Client: Which surface of the target, a plasmid stabilization protein from Flavobacterium sp., does this nanobody cover?
Target sequence: MEIIFMNSYLRALKKIKNADLILDLNKAIENVENAVTFSEILNVKKLSGFSNCYRIKVNNYRIGLVLDNNVITFVQFEHRKDIYKKFP
Starting nanobody: QVQLQESGGGLVQAGGSLRLSCAASGTISGIKTYGWYRQAPGKERELVAGIFSYDFTWYADSVKSRFTISRDNAKNTVYLQMNSLKPEDTAVYYCAAYKYIRSPPAYWGQGTQVTVSS

A model of the two together, with the target as the first chain:
């Protein structure tokens, strides 16, 4: 599957100070990278009210995704309490 | 099935620089994530730098701006450039490699000693 990383996601990564979190995040990224179909991606849920928006759970954090034509765009990464202030 | 060999450790004065190398061999196809860990006497082993899928890098706050992780895929080698070294950087440094389905590192090197004198 093709993957795109938006600057909003990349800026969020730079703020991560916890080593365990960055390792768990990398595990989730590798899961997405190795998936042949979207249904193979672990810990993903679709967001109500949006046609193409999903999230991946990583501990108490969430990755905000958009899926369009088999292209996955990583839009945001934030704590579960804050993610929906910034995504979608 | 994967061997990691560190080199480049040694004794250096505070403020100095070292470059560590980690040569990977064996069944390394598909390994995209490497980390440098260190363990000082009496301390737990800690991740100090990681290089991940899409060449994203991460650094512990204690080494940020002073250490740089990089890799040369043609040589299957991961580097740690350590600048402005401090006595608290004294430790055994380990190269580690991750497989997709494992959270902790799947493979470890033997370690290389870095000693920073004041």
């Amino acid at each position: 599957m093709e993957i795109i990383f938006m600057n909003s996601y990349l800026r969020a990564l730079k703020k991560i100070k916890n080593a365990d979190l960055i390792l768990d995040l990398n595990k989730a990224i590798e899961n997405v990278e190795n998936a042949v179909t979207f249904s193979e991606i672990l810990n993903v849920k679709k967001l109500s009210g949006f046609s193409n928006c999903y999230r991946i759970k990583v501990n108490n954090y969430r990755i905000g995704l958009v899926l369009d034509n088999n292209v996955i765009t990583f839009v945001q990464f934030e704590h579960r309490k804050d993610i929906y202030k910034k995504f979608p | 099935q994967v061997q990691l060999q560190e080199s480049g450790g040694g004794l250096v004065q505070a403020g100095g620089s070292l470059r560590l190398s980690c040569a990977a061999s064996g069944t390394i196809s598909g390994i995209k994530t490497y980390g440098w860990y260190r363990q000082a006497p009496g301390k737990e082993r800690e991740l100090v730098a990681g290089i991940f899928s899409y060449d994203f890098t991460w650094y512990a706050d204690s080494v940020k701006s002073r250490f740089t992780i990089s890799r040369d895929n043609a040589k299957n080698t991961v580097y740690l450039q350590m600048n402005s070294l401090k006595p608290e950087d004294t430790a055994v440094y380990y190269c580690a490699a991750y497989k997709y389905i494992r959270s902790p590192p799947a493979y470890w090197g033997q370690g290389t000693q870095v000693t920073v004198s004041s």

Consultant: Mostly two helices, the loop between them and a neighbouring strand. The target offers hydrophobic side chains such as Phe5, Leu13, Ile22 and Leu23 beside polar Asn26, Glu30 and Glu33. Numbering is sequential along each chain, not an antibody scheme. All structures and outcomes here are computed predictions, plausible but unverified by measurement.

Client: The binder's Phe52, in CDR2, rests against the target's Ile22, Leu23 and Asn26. Should F52T be avoided?

Consultant: Yes, predicted binding drops sharply, and the mutant has no reliable placement on the target. Threonine is probably too small and polar to cover that patch.

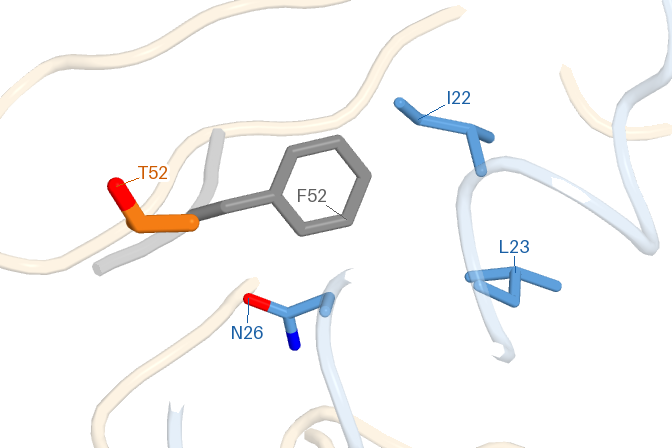
F52T is overlaid on the earlier pose near Ile22, Leu23 and Asn26, with the old side chain gray, the new one orange and target residues blue. Dashes in these pictures mark polar contacts in a single prediction; the text goes by what most predictions agree on, which may be fewer bonds.

Client: In CDR2, Phe56 touches the target's Phe5, Leu10 and Leu13, while Trp58 meets Ala19 and Ile22 and hydrogen-bonds to the Ile16 backbone. In CDR3, Lys99 grazes the target's Glu30, and Tyr100 lies along Glu30, Asn31 and Asn34, bonding to Asn31. Is the effect of F56I/W58Y/K99V/Y100G positive, negative or null?

Consultant: Strongly negative in the model, with no dependable docking. Three aromatic side chains shrink or vanish together, so no one swap can be blamed.

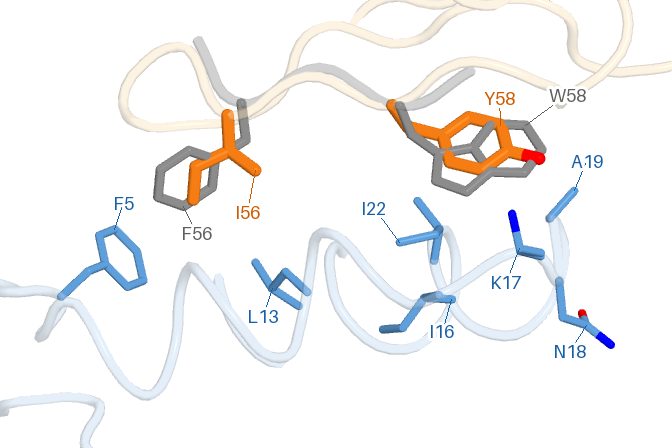
W58Y and F56I are shown near the target's Phe5, Leu13, Ile16, Ala19 and Ile22.

Client: Tyr54 in CDR2 contacts the target's Ile3, Phe5, Ile29 and Glu33, and Tyr98 in CDR3 touches its Leu23. Say whether Y54F/F56I/Y98L/Y100F, which also replaces Phe56 and Tyr100, raises binding.

Consultant: It doesn't; it lowers predicted binding greatly and leaves the pose uncertain. Lost hydroxyls or lost rings could be responsible, but this mutant cannot separate them.

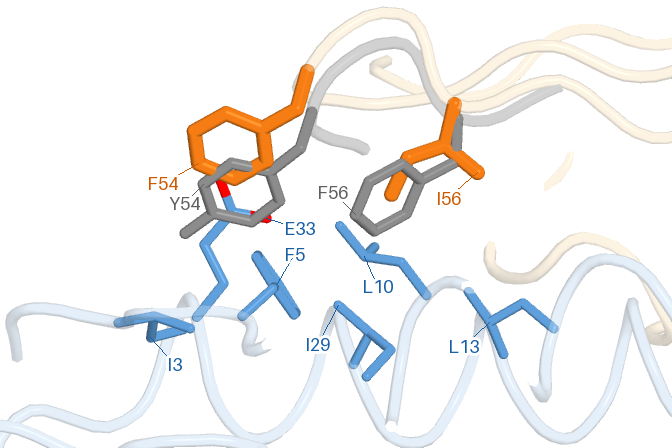
Y54F and F56I are overlaid on the earlier pose near the target's Ile3, Phe5, Leu13 and Ile29.

Client: Ser53 in CDR2 hydrogen-bonds to the target's Glu33. Is binding worse or better with S53R?

Consultant: Much worse, as modelled, and no convincing complex forms. Arginine might seem a good partner for glutamate, but this spot probably lacks room for it.

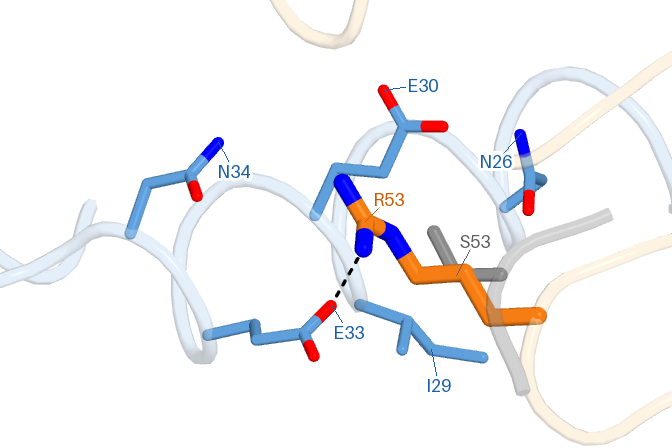
S53R is shown near the target's Asn26, Glu30 and Glu33.

Client: Thr33 in CDR1 hydrogen-bonds to the target's Asn26 and Glu30. Should T33S be avoided?

Consultant: No, it boosts predicted binding, and this mutant becomes the best design so far. Serine keeps the same partners, so the contacts don't explain the gain. Shedding a methyl group may ease the fit.

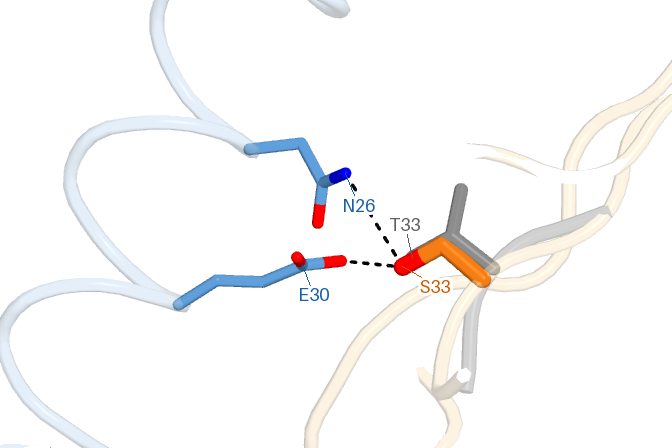
T33S is shown with the target's Asn26 and Glu30.

Client: With Ser33 in place, Tyr100 lies against the target's Glu30, Asn31 and Asn34, its backbone bonding to Glu30. Is the effect of Y100Q positive, negative or null?

Consultant: Essentially null in the prediction, so tyrosine stays. Glutamine only brushes Asn34, which suggests that the ring's contacts contribute little in this design.

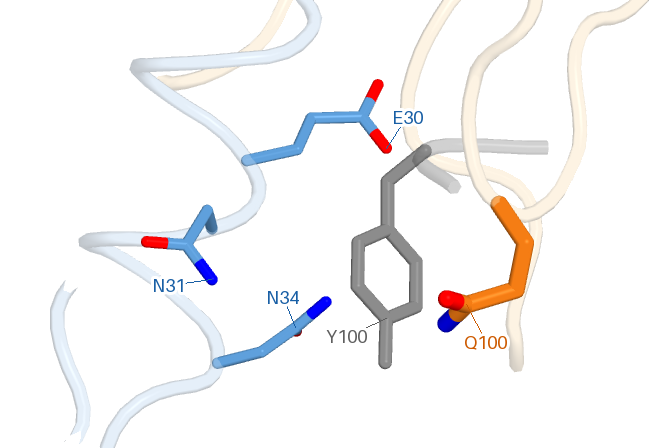
Y100Q is shown near the target's Glu30, Asn31 and Asn34.

Client: Ser33 bonds to the target's Asn26 and Glu30, Phe56 now reaches Tyr9 as well as Phe5, Leu10 and Leu13, and Tyr98 still touches Leu23. Say whether S33A/F56I/Y98W/Y100S raises binding.

Consultant: It doesn't; computed binding falls steeply, with no settled pose. Alanine cannot make serine's side-chain hydrogen bonds, but the other swaps could matter as much.

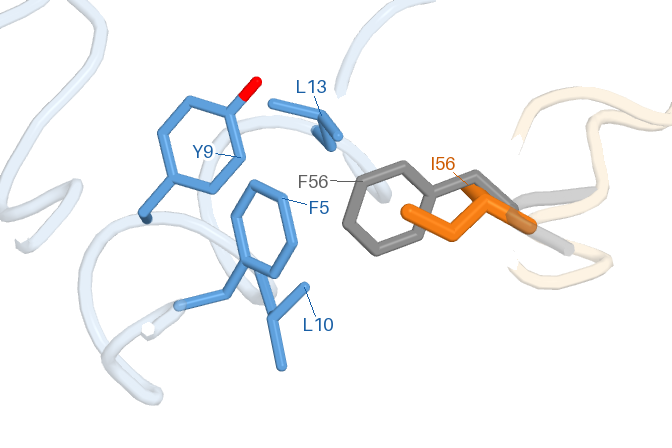
F56I is overlaid on the earlier pose near the target's Phe5, Tyr9, Leu10 and Leu13.

Client: S33A/S53P/F56I/Y100S leaves Tyr98 alone and instead replaces Ser53, the partner of the target's Glu33. Is binding worse or better?

Consultant: Far worse than the best design so far, by prediction, and again the placement is unreliable. Both serine hydroxyls facing the polar stretch are gone, and proline may strain CDR2, though neither cause is isolated.

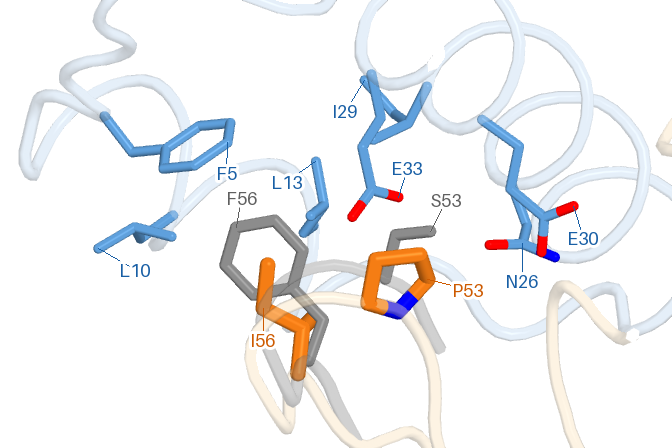
F56I and S53P are overlaid on the earlier pose near the target's Phe5, Leu13, Asn26 and Glu33.

Client: Take Phe56 alone, against the target's Phe5, Tyr9, Leu10 and Leu13. Should F56L be avoided?

Consultant: Yes, expected binding drops. Leucine holds on to Phe5 only, apparently covering less of this patch than the ring does.

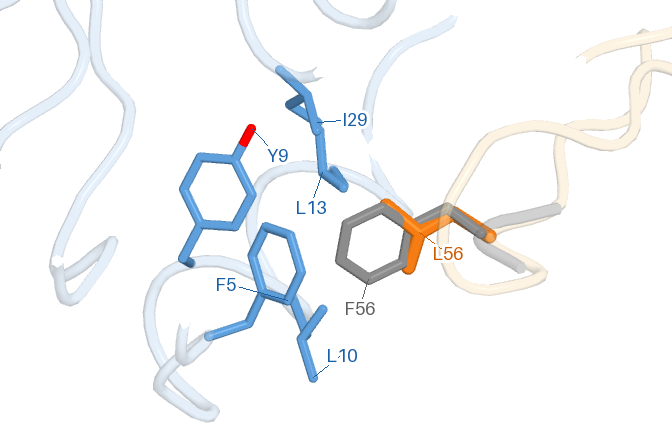
F56L is shown near the target's Phe5, Tyr9, Leu10 and Leu13.

Client: Replacing that same ring, is the effect of F56I alone positive, negative or null?

Consultant: Negative, with a large predicted loss. Isoleucine also keeps only Phe5, and a new hydrogen bond from framework Lys64 to the target's Lys14 backbone does not compensate. Branching close to the backbone may make it more awkward than leucine. This swap could account for some of the losses in the combined mutants.

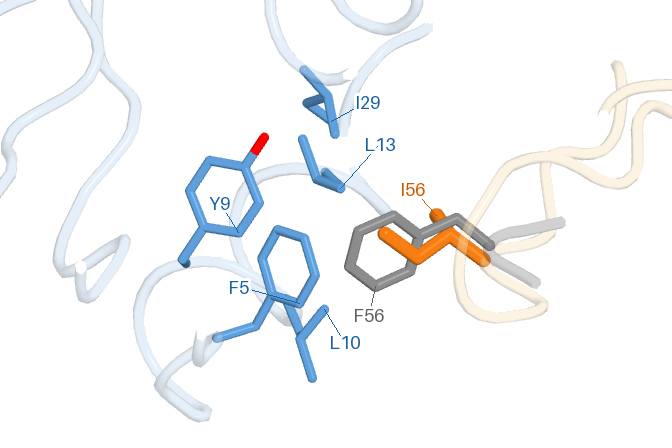
F56I is shown near the target's Phe5, Tyr9, Leu10 and Leu13.

Client: Ile101 in CDR3 makes a backbone hydrogen bond to the target's Lys27. Say whether I101L raises binding.

Consultant: It does, by a large predicted margin, giving a new best design so far with Ser33 retained. Leucine settles against the target's Asn31, Tyr100 bonds to Asn31, and Trp58 gains contact with Lys17, although framework Leu47 loses Leu23. Moving the branch outward may let CDR3 sit more comfortably along the helix.

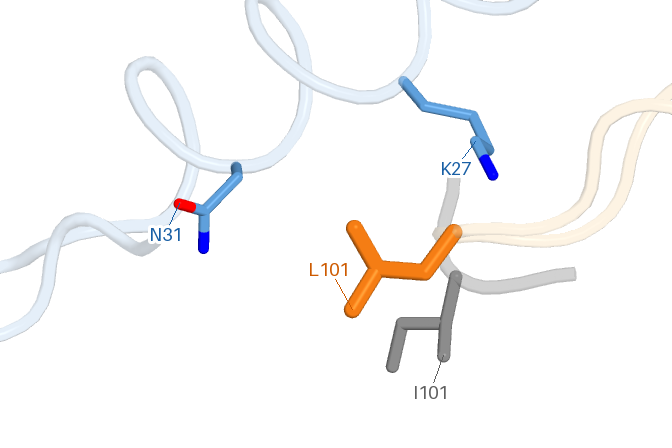
I101L is shown with the target's Lys27 and Asn31.

Client: In this Leu101 design, Phe56 has no consistent contact with the target. Is binding worse or better with F56I here?

Consultant: Much worse in the model, so phenylalanine stays. Isoleucine does reach the target's Phe5, Leu10 and Leu13, but Trp58 loses Lys17, Tyr100 loses its bond to Asn31, and Ser53 switches from Glu33 to Glu30. The local gain seems to unsettle the wider interface.

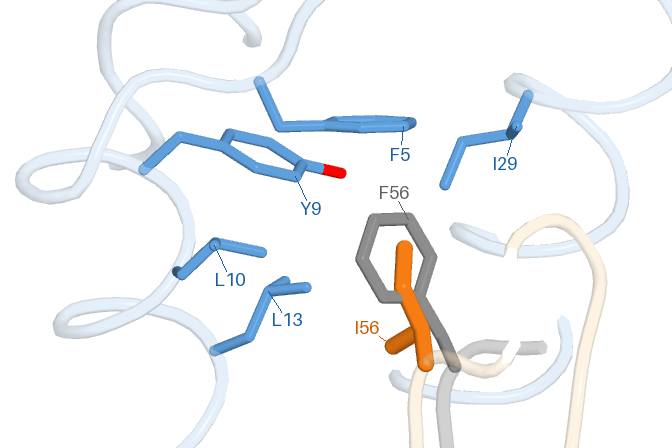
F56I in the Leu101 design is shown near the target's Phe5, Leu10 and Leu13.

Client: Phe52 still covers the target's Ile22, Leu23 and Asn26. Should F52H be avoided?

Consultant: Yes, predicted binding drops heavily, and no trustworthy pose emerges. Histidine keeps a ring but, like threonine, is smaller and more polar, so this site seems to need a large hydrophobic face.

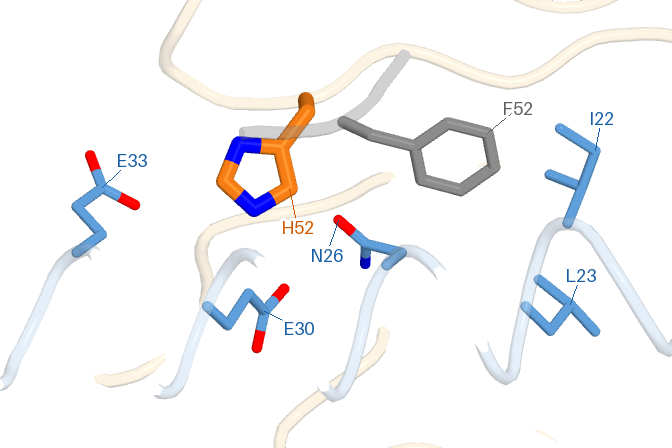
F52H is overlaid on the earlier pose near the target's Ile22, Leu23 and Asn26.

Client: Ser103 in CDR3 hydrogen-bonds to the target's Asp24. Is the effect of S103T positive, negative or null?

Consultant: About null, as computed, so the best design so far is unchanged. Threonine keeps Asp24, bonds to Lys27 and touches Leu23, which the binder's Leu47 also regains. Extra contacts need not improve a design.

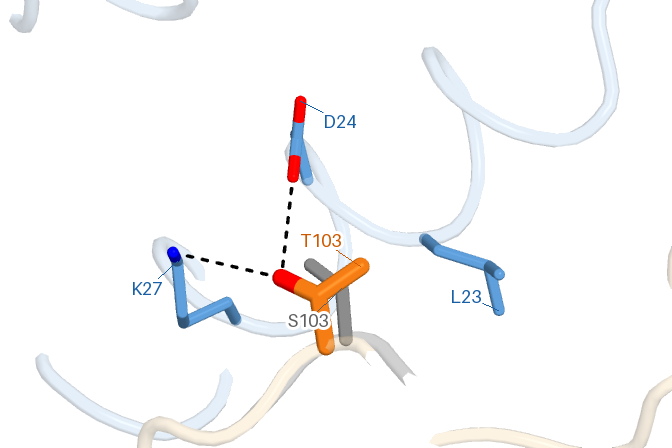
S103T is shown with the target's Leu23, Asp24 and Lys27.

Client: Lys32 in CDR1 leans on the target's Glu33 and forms a salt bridge with it, and Ser103 bonds to Asp24. Neither Phe56 nor CDR3's Pro104 touches the target steadily. Say whether K32R/F56I/S103T/P104D raises binding.

Consultant: It does in the prediction, and all four swaps are carried forward. Arg32 keeps the salt bridge, Ile56 meets the target's Phe5, Leu10 and Leu13, and Thr103 rests against Leu23 and Lys27, while Asp104 makes no lasting contact. Tyr54 gains a bond to Glu33, Ser53 moves from Glu33 to Glu30, Ser33 releases Glu30, and Trp58 trades Lys17 for contact with Ile16.

Alone, F56I is strongly unfavorable and S103T neutral. The gain therefore probably involves K32R, P104D or an interplay among the swaps, and none can be credited individually.

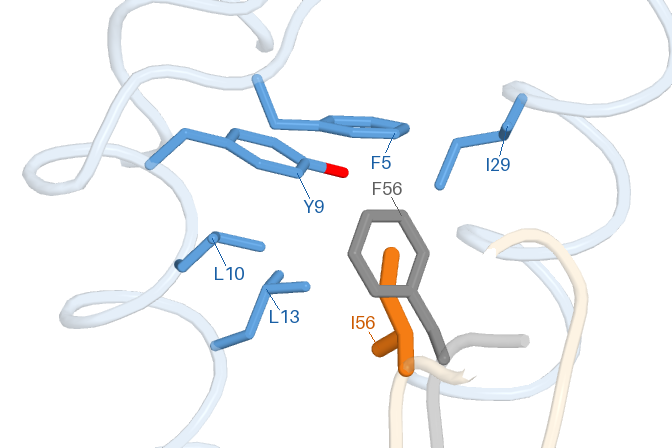
F56I in the combined mutant is shown near the target's Phe5, Leu10 and Leu13.

Client: Tyr54 now lies against the target's Ile3, Phe5, Ile29 and Glu33, and bonds to Glu33. Is binding worse or better with Y54E?

Consultant: Far worse, as predicted, with no credible docking. Glutamate probably suffers both from facing hydrophobic residues and from repulsion by Glu33.

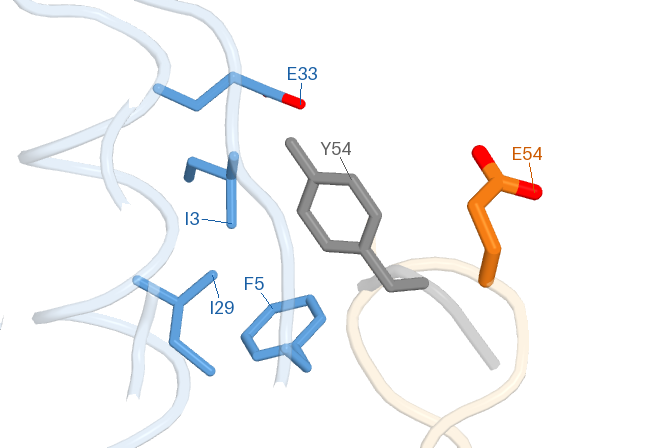
Y54E is overlaid on the earlier pose near the target's Ile3, Phe5, Ile29 and Glu33.

Client: Which design is best overall?

Consultant: The one carrying K32R/T33S/F56I/I101L/S103T/P104D. It is predicted to bind far better than the starting nanobody, with a confidently modelled interface.
Its sequence: QVQLQESGGGLVQAGGSLRLSCAASGTISGIRSYGWYRQAPGKERELVAGIFSYDITWYADSVKSRFTISRDNAKNTVYLQMNSLKPEDTAVYYCAAYKYLRTDPAYWGQGTQVTVSS

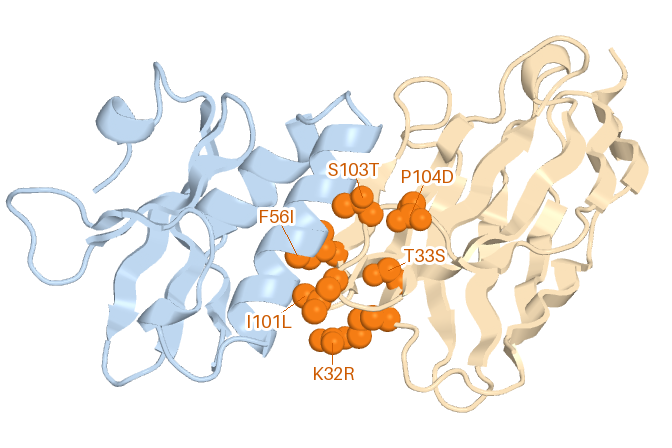
The final complex is shown with the target pale blue, the binder pale orange and side chains that differ from the start as orange spheres.

Client: What does this target want from a binder?

Consultant: The predictions favor large aromatics in CDR2: Phe52 over the target's Ile22 and Leu23, and Tyr54 against its Ile3, Phe5 and Ile29. Trp58 also stays by the target's Ile16, Ala19 and Ile22, though it is never swapped alone. Position 56 faces a hydrophobic patch and prefers phenylalanine in single swaps; isoleucine is favored only as part of the final combination.

Along the target's Asn26, Glu30 and Glu33, the predictions favor small hydrogen-bonding serines at binder positions 33 and 53, with a positive charge kept at 32. In CDR3, leucine at 101 gives the largest isolated gain, while glutamine at 100 and threonine at 103 each make little difference. They argue against smaller polar residues at 52, a long arginine at 53, a negative charge at 54, and replacing Phe56 with leucine or isoleucine on its own.